A lone histidine stands out among the alanines, aliphatic side chains and charged residues of this largely helical site. The target is a DNA-binding HTH domain-containing protein from Streptomyces griseoruber, possibly a single domain of it, and the binder is an antibody Fv. All structures and effects on binding described here are computed, not measured.

Target: MPSEDIRELVTALAPRPAPGQPPLTWTLDALRALERHPWAGNVTELAHLVRALAEHRRATGPVRRAELPDPVREGPASRPLSPTEHAERAAILEALHAHGGNRARTAAALGIARATLYRKLRGYRV

Starting Fv: VH: EVQLEESGGGLVTPGGSLRLSCAASGYTFSDTAMSWVRQTPEKRLEWVAFISADSSLKSYPDTVKGRFTISRDDAKNTLYLQMSSLQSEDTAMYYCTRLENDRDDYWGRGTTLTVSS VL: QAVVTQESALTTSPGETVTLTCRSSTGAITEDHTVNWVQEKPDHLFTGLIGADNKRSAGVPVRFSGSLIGGKAALTITGAQTEDEAIYFCALLFVIFPVFGGGTKLTVL

Modelled complex:
């Protein structure tokens, strides 16, 4: 999902605030964490998160990154990586470096689809 | 129509060296990454080497790193595996492979390496 | 150090539906993973069956299908035939290197 879509989606998905409650707003760090999460390719998962925050949140002010659930708050690159995942990430970075950061050429050289490379880069926050 | 044919296997004593070759045809060899995979006598499949399409990346598992070198000659449509310091655990059938996620996988028929006293 | 685990052996009969599974020690296999299925027949004949996004390779019979079930990758043979007797390997692809399972010997009686 493109990152611009996430910011527009969270505004659209936010329920109308109850009387006396301020509308839901987000810190930049929170928005970036939402944008980096893969969302399994559907809007329903994001909507559930936004609704849960609107209904159950006790903090005031903008939603902070620390308030997000672990998978979203931490992002894939911030969690401990297995030795195999470390090896995969290292290979991707080495291939990118060899191709000056050109993702299309990197994917071609590695023998993978561009969509696969992009998904791996997103998952590893590269 | 894609064909991969390995050659160069044989009997080698421990510590010896051998070079495997893989002749490729039926596709544009220079556009694809290639790998060597081996099947042990216990029928286990193990990856042993990877080379990117442009040779800018070569990778190996720790078990063969420093002993095996993958290379390619795109003018001859040929993939190579140079093996040195061979050990009995290297005894296997060796396959060259094209394992790509958006194209069909292809395997050669394999060539046998036996490392024995 | 991912370990990929498969059933060691399964037995089925012609016409029956059989499902082989593939599990990763590092966690659930999801749509974000690339899983390949490869068939080995005598003598050392390896044929790719299923690639990324569970796509069947060209020429592979439609009775073979790949899926994700309960965090495992699955290969289903719908209406097994005697020629399907083989060893089936799954591979979890980590960009440049596959991690293979131990293989499932399928017997078709």
């Amino acid at each position: 999902m493109p990152s611009e879509d996430i910011r527009e989606l969270v505004t659209a998905l936010a329920p109308r605030p109850a009387p006396g409650q301020p509308p839901l707003t987000w810190t930049l760090d929170a928005l970036r964490a939402l944008e980096r999460h893969p969302w399994a390719g559907n809007v329903t998962e994001l909507a559930h998160l936004v609704r849960a925050l609107a209904e159950h949140r006790r903090a005031t002010g903008p939603v902070r990154r620390a308030e997000l659930p672990d998978p979203v708050r931490e992002g894939p690159a911030s969690r401990p990586l297995s030795p195999t995942e470390h090896a995969e990430r290292a290979a991707i970075l080495e291939a990118l470096h060899a191709h000056g950061g050109n993702r299309a050429r990197t994917a071609a050289a590695l023998g993978i689809a561009r969509a696969t490379l992009y998904r791996k880069l997103r998952g590893y926050r590269v | 129509e894609v064909q991969l044919e390995e050659s160069g296997g044989g009997l080698v004593t421990p510590g010896g060296s051998l070079r495997l070759s893989c002749a490729a045809s039926g596709y544009t060899f220079s556009d694809t990454a290639m790998s060597w995979v081996r099947q042990t006598p216990e029928k286990r499949l193990e990856w042993v080497a990877f080379i990117s399409a442009d040779s800018s990346l070569k990778s190996y598992p720790d078990t063969v790193k420093g002993r095996f070198t993958i290379s390619r000659d795109d003018a001859k449509n040929t993939l190579y595996l140079q093996m040195s310091s061979l050990q009995s655990e290297d005894t296997a059938m060796y396959y060259c492979t094209r394992l790509e996620n958006d194209r069909d996988d292809y395997w050669g028929r394999g060539t046998t390496l036996t490392v024995s006293s | 150090q991912a370990v990929v685990t498969q059933e060691s052996a399964l037995t089925t009969s012609p016409g029956e539906t059989v499902t082989l599974t593939c599990r990763s020690s590092t966690g659930a296999i999801t749509e974000d993973h690339t899983v390949n299925w490869v068939q080995e027949k005598p003598d050392h004949l390896f044929t790719g069956l299923i690639g990324a996004d569970n796509k069947r390779s060209a020429g592979v019979p439609v009775r073979f299908s790949g899926s994700l079930i309960g965090g495992k990758a699955a290969l289903t043979i719908t209406g097994a035939q005697t020629e399907d007797e083989a060893i089936y390997f799954c591979a979890l692809l980590f960009v440049i290197f596959p991690v293979f399972g131990g293989g499932t010997k399928l017997t078709v009686l």

Numbering runs sequentially along each chain. Initially, heavy-chain CDR-H2 meets target E94, H99, A109 and L110, while CDR-H3 lies against the target's G111 and I112. Light-chain CDR-L3 covers the helix bearing T84 and E88, and light-chain D32 pairs with target R119. Each mutant is built from, and compared with, the best design so far, called the incumbent.

Heavy-chain S55G/E100D/N101D greatly underperforms the starting design in silico. Position 55 makes no lasting contact either way. The shorter D100 only grazes target G111, and D101 exchanges contact with I112 for a hydrogen bond to T116. Heavy-chain S52 also loses its packing against A109, and light-chain D32 its backbone hydrogen bond to R119, losses that may outweigh the gain.

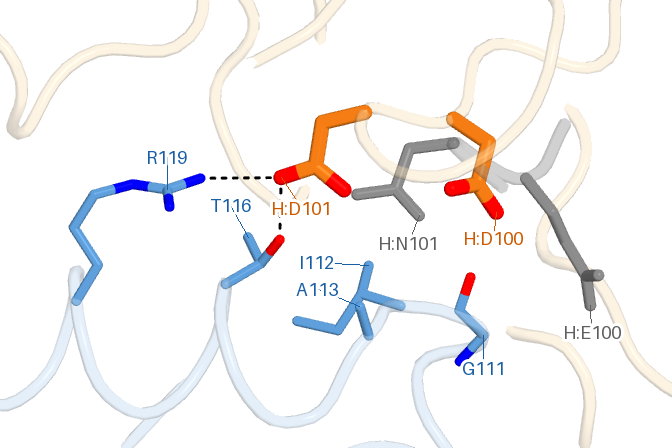
Heavy-chain E100D/N101D near G111, I112 and T116, with old side chains in gray, new ones in orange and target residues in blue. The close-ups each come from a single predicted structure, whose polar contacts are dashed; the text goes by what most predictions agree on, which may be fewer bonds.

Heavy-chain S56N/D102S with light-chain F94L also underperforms by a wide margin. In the incumbent, S56 skims target A98 and H99, D102 skims A113, and F94 rests on T84 and E88. The mutant cannot be placed reliably, so its contacts are unknown.

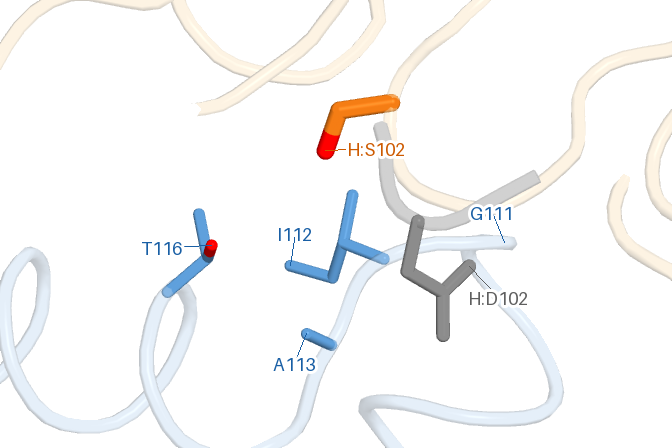
Heavy-chain D102S, overlaid on the incumbent's pose, near G111, I112, A113 and T116.

Heavy-chain A53V outperforms the incumbent in silico and replaces it. Like alanine, this CDR-H2 valine lies against target A109 and forms a backbone-to-backbone hydrogen bond with it, although neighboring S52 loosens its contact. The larger nonpolar group may cover the target's methyl side chain better.

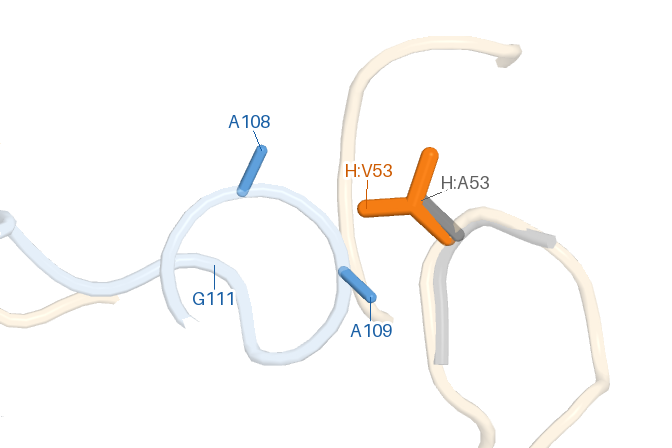
Heavy-chain A53V beside A108, A109 and G111.

Combining heavy-chain S52D with light-chain F94Y/F97Y gives a mutant that underperforms severely. The edits put a charge near target A109 and add hydroxyls to rings that lay against T84, A87 and E88. Burying these polar groups could be costly, but no dependable complex emerges to show it.

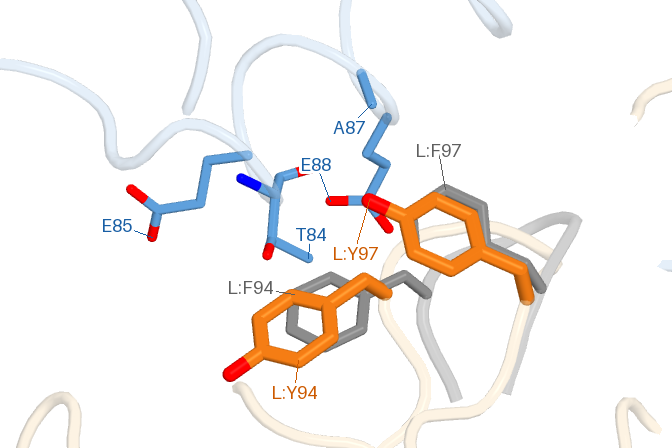
Light-chain F94Y/F97Y, overlaid on the incumbent's pose, with T84, E85, A87 and E88.

Heavy-chain L57R with light-chain V95A/V99L underperforms heavily, and its placement is uncertain. L57 had leaned on target E94, and V99 had brushed T84. V95 had nestled among E88, I92, L110, I112 and K120, its backbone hydrogen-bonded to E88. Alanine might underfill that pocket, though the other edits could be responsible.

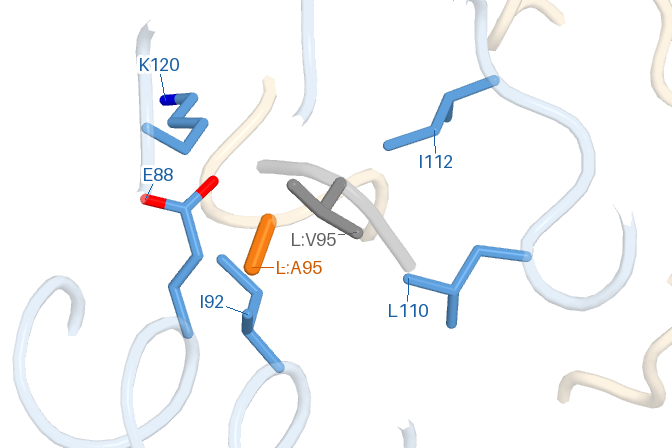
Light-chain V95A, overlaid on the incumbent's pose, among E88, I92, L110, I112 and K120.

Light-chain V95Y alone greatly underperforms in silico, leaving no credible binding mode. The largely hydrophobic pocket that accommodates valine at this CDR-L3 position probably lacks room for a phenolic ring.

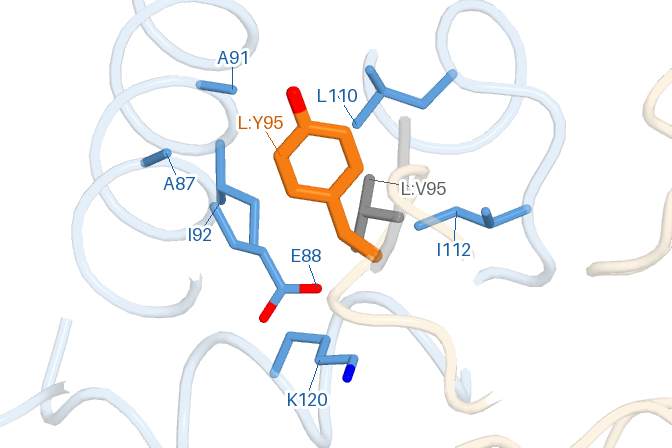
Light-chain V95Y with E88, I92, L110, I112 and K120.

With heavy-chain S56H, the Fv underperforms markedly. Serine only skirted target A98 and H99, whereas histidine settles against A98. That closer contact does not explain the decline.

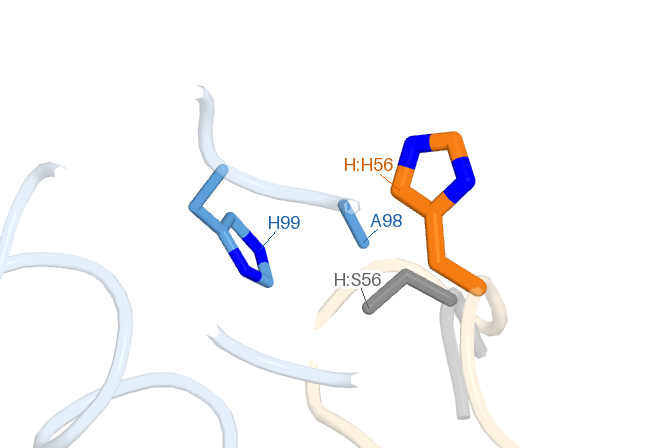
Heavy-chain S56H beside A98 and H99.

Heavy-chain S52A/E100L with light-chain I96A outperforms the incumbent and is carried forward. A52 restores close contact with target A109, and L100 lies against G111 as the glutamate did, without its charge. The smaller A96 draws back from A91, which heavy-chain L57 now reaches, while light-chain F97 gains E88. Less polar surface and a better fit may both help, but no edit is isolated.

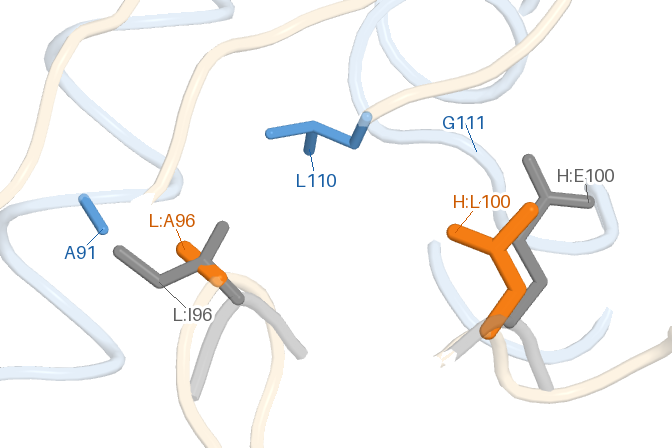
Heavy-chain E100L and light-chain I96A with A91, L110 and G111.

Heavy-chain D102N with light-chain D32E/F94S underperforms the new incumbent by far. D102 had hovered over target residues 111–113. Lengthening D32 may disturb its salt bridge to R119, and serine removes the ring covering T84 and E88. Without a trustworthy pose, these possibilities cannot be separated.

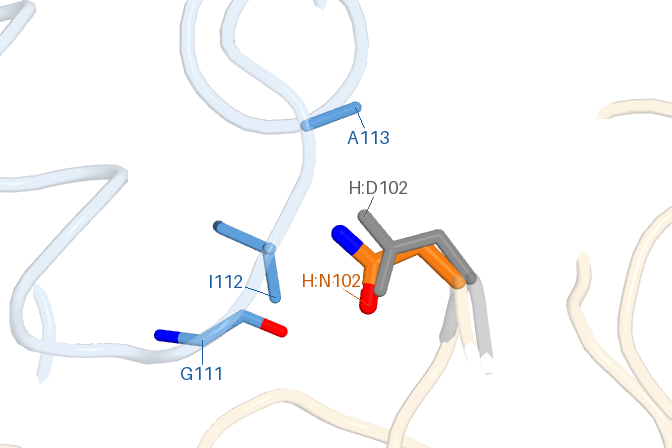
Heavy-chain D102N, overlaid on the incumbent's pose, near G111, I112 and A113.

Light-chain A96W underperforms drastically in silico and yields no well-defined complex. Alanine sat just within reach of target A91. Since both it and isoleucine are accommodated here, the indole is probably too bulky to fit against the helix.

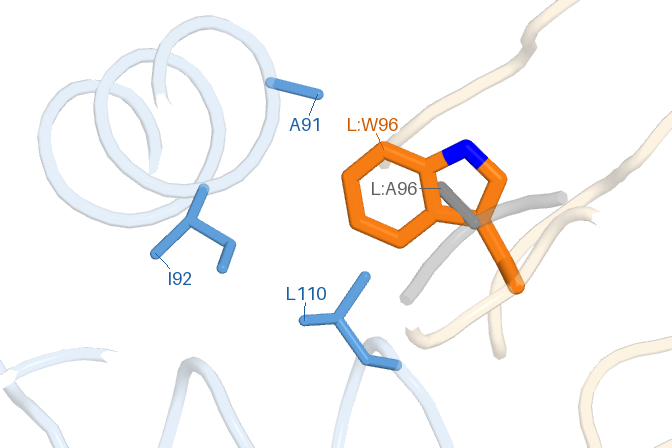
Light-chain A96W facing A91, I92 and L110.

On its own, light-chain F94L substantially underperforms. Leucine keeps contact with target E88 but loses T84, despite a new backbone hydrogen bond between heavy-chain N101 and G111. The flat phenyl ring appears better suited to spanning that helical turn.

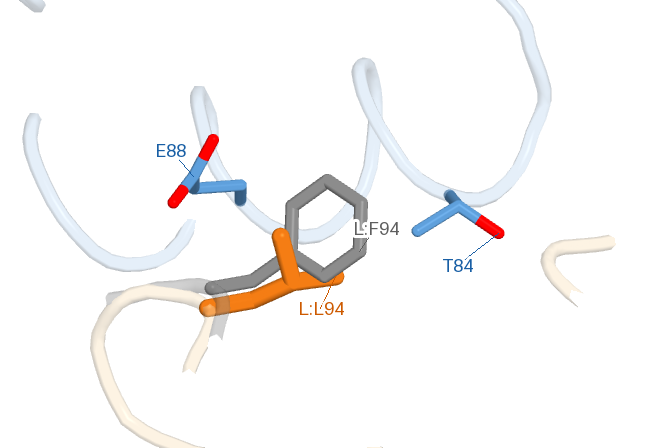
Light-chain F94L against T84 and E88.

Heavy-chain D31E outperforms in silico and becomes the incumbent. Neither acid at this CDR-H1 position touches the target persistently. In CDR-H3, however, D102 gains a backbone-to-backbone hydrogen bond with target G111 as L100 loses its packing there. The benefit is presumably indirect.

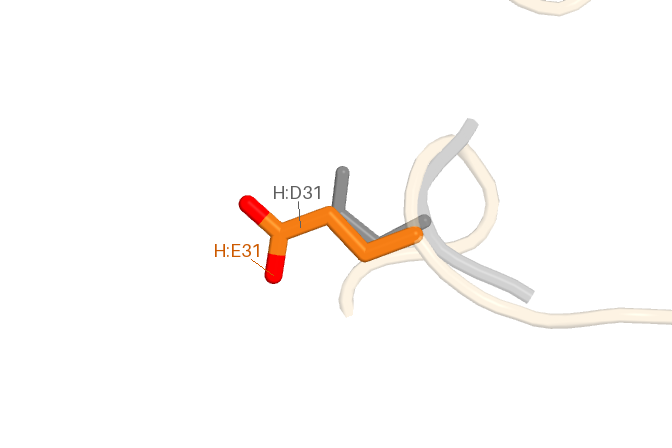
Heavy-chain D31E, with no target residue close enough to be drawn.

Heavy-chain D54S/L57T with light-chain D32G underperforms sharply, and the model does not settle on a pose. The edits remove the carboxylates that engaged target H99 and R119 and shorten the side chain lying along E94. Any of these could weaken predicted binding.

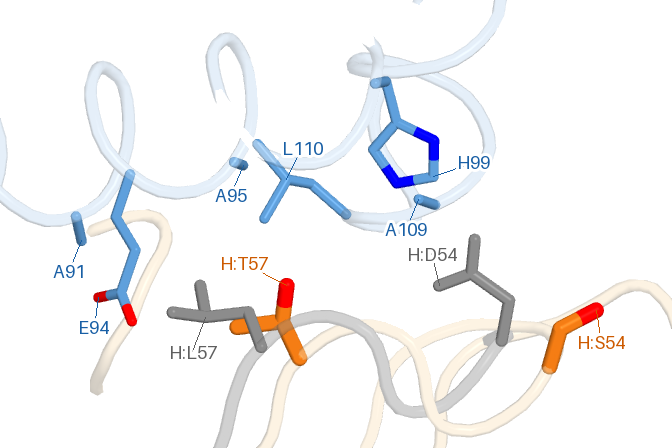
Heavy-chain D54S/L57T near A91, E94, A95 and H99.

The mutant carrying heavy-chain L57V and light-chain D32S/F94W strongly underperforms. V57 adds target A95 to its E94 contact, W94 adds E85 to T84 and E88, and heavy-chain N101 engages G111 and I112. S32 retains the backbone hydrogen bond to R119 but cannot form the salt bridge. The heavy-chain hydrogen bonds from D54 to H99 and D102 to G111 also disappear. Broader packing seemingly fails to offset these polar losses.

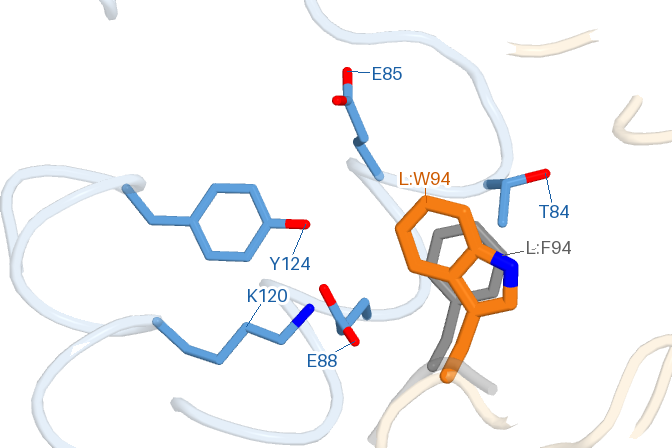
Light-chain F94W with T84, E85, E88, K120 and Y124.

Heavy-chain F50P underperforms by a large margin. Phenylalanine covered target L110, which proline no longer holds. Heavy-chain K58 and S59 gain hydrogen bonds to E94 and L57 reaches A95, but heavy-chain D102 and light-chain D32 lose their backbone bonds to G111 and R119. Removing the ring, perhaps along with distorting the backbone, appears to shift the Fv.

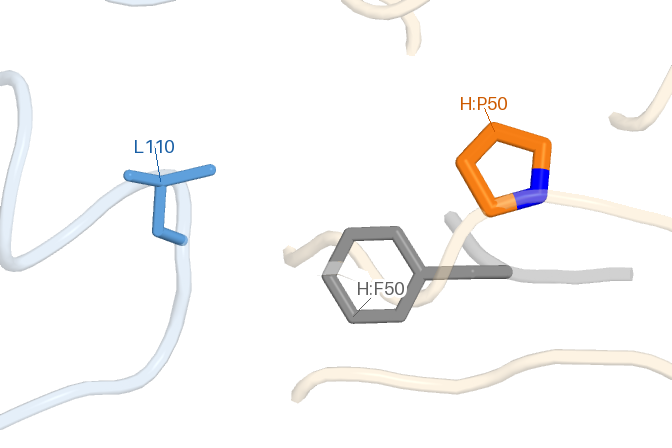
Heavy-chain F50P opposite L110.

Light-chain F94I greatly underperforms in silico, with no convincing placement on the target. As with leucine, a branched aliphatic group seems a poor substitute for the ring across target T84 and E88.

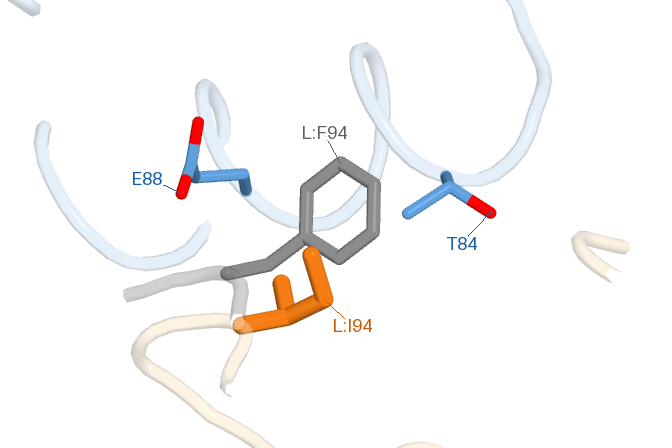
Light-chain F94I near T84 and E88.

The best design overall carries heavy-chain D31E/S52A/A53V/E100L and light-chain I96A. It far outperforms the starting Fv in silico, and its interface is predicted with confidence.

Final Fv: VH: EVQLEESGGGLVTPGGSLRLSCAASGYTFSETAMSWVRQTPEKRLEWVAFIAVDSSLKSYPDTVKGRFTISRDDAKNTLYLQMSSLQSEDTAMYYCTRLLNDRDDYWGRGTTLTVSS VL: QAVVTQESALTTSPGETVTLTCRSSTGAITEDHTVNWVQEKPDHLFTGLIGADNKRSAGVPVRFSGSLIGGKAALTITGAQTEDEAIYFCALLFVAFPVFGGGTKLTVL

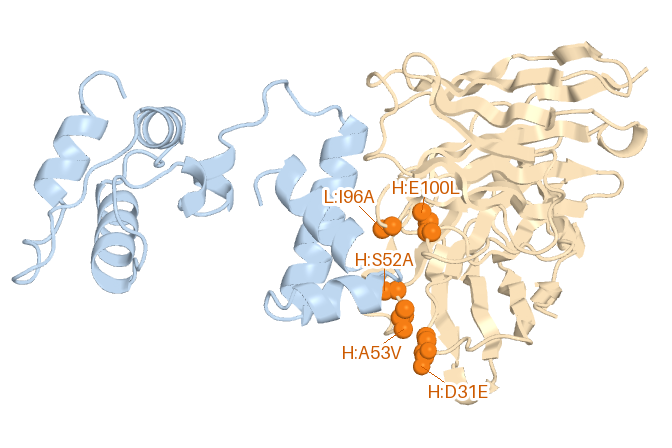
The final complex, with the target in pale blue, the Fv in pale orange and side chains differing from the start as orange spheres.

For this target, the predictions favor a compact hydrophobic side chain at light-chain 95, in the pocket lined by I92, L110 and I112. They favor phenylalanine at light-chain 94 over T84 and E88, and at heavy-chain 50 over L110. Small nonpolar residues suit heavy-chain 52 and 53 beside A109, and backbone hydrogen bonds to T84, E88, A109, G111 and R119 help seat the Fv.

The favored design also retains light-chain D32 opposite R119, heavy-chain D54 opposite H99, heavy-chain L57 along E94 and light-chain F97 against the T84 helix, although these were changed only in combination. Glutamate is preferred at heavy-chain 31, away from direct contact. The predictions argue against large aromatics at light-chain 95 or 96, aliphatic replacements at light-chain 94, proline at heavy-chain 50 and histidine at heavy-chain 56, and they caution against trading established polar contacts for extra packing.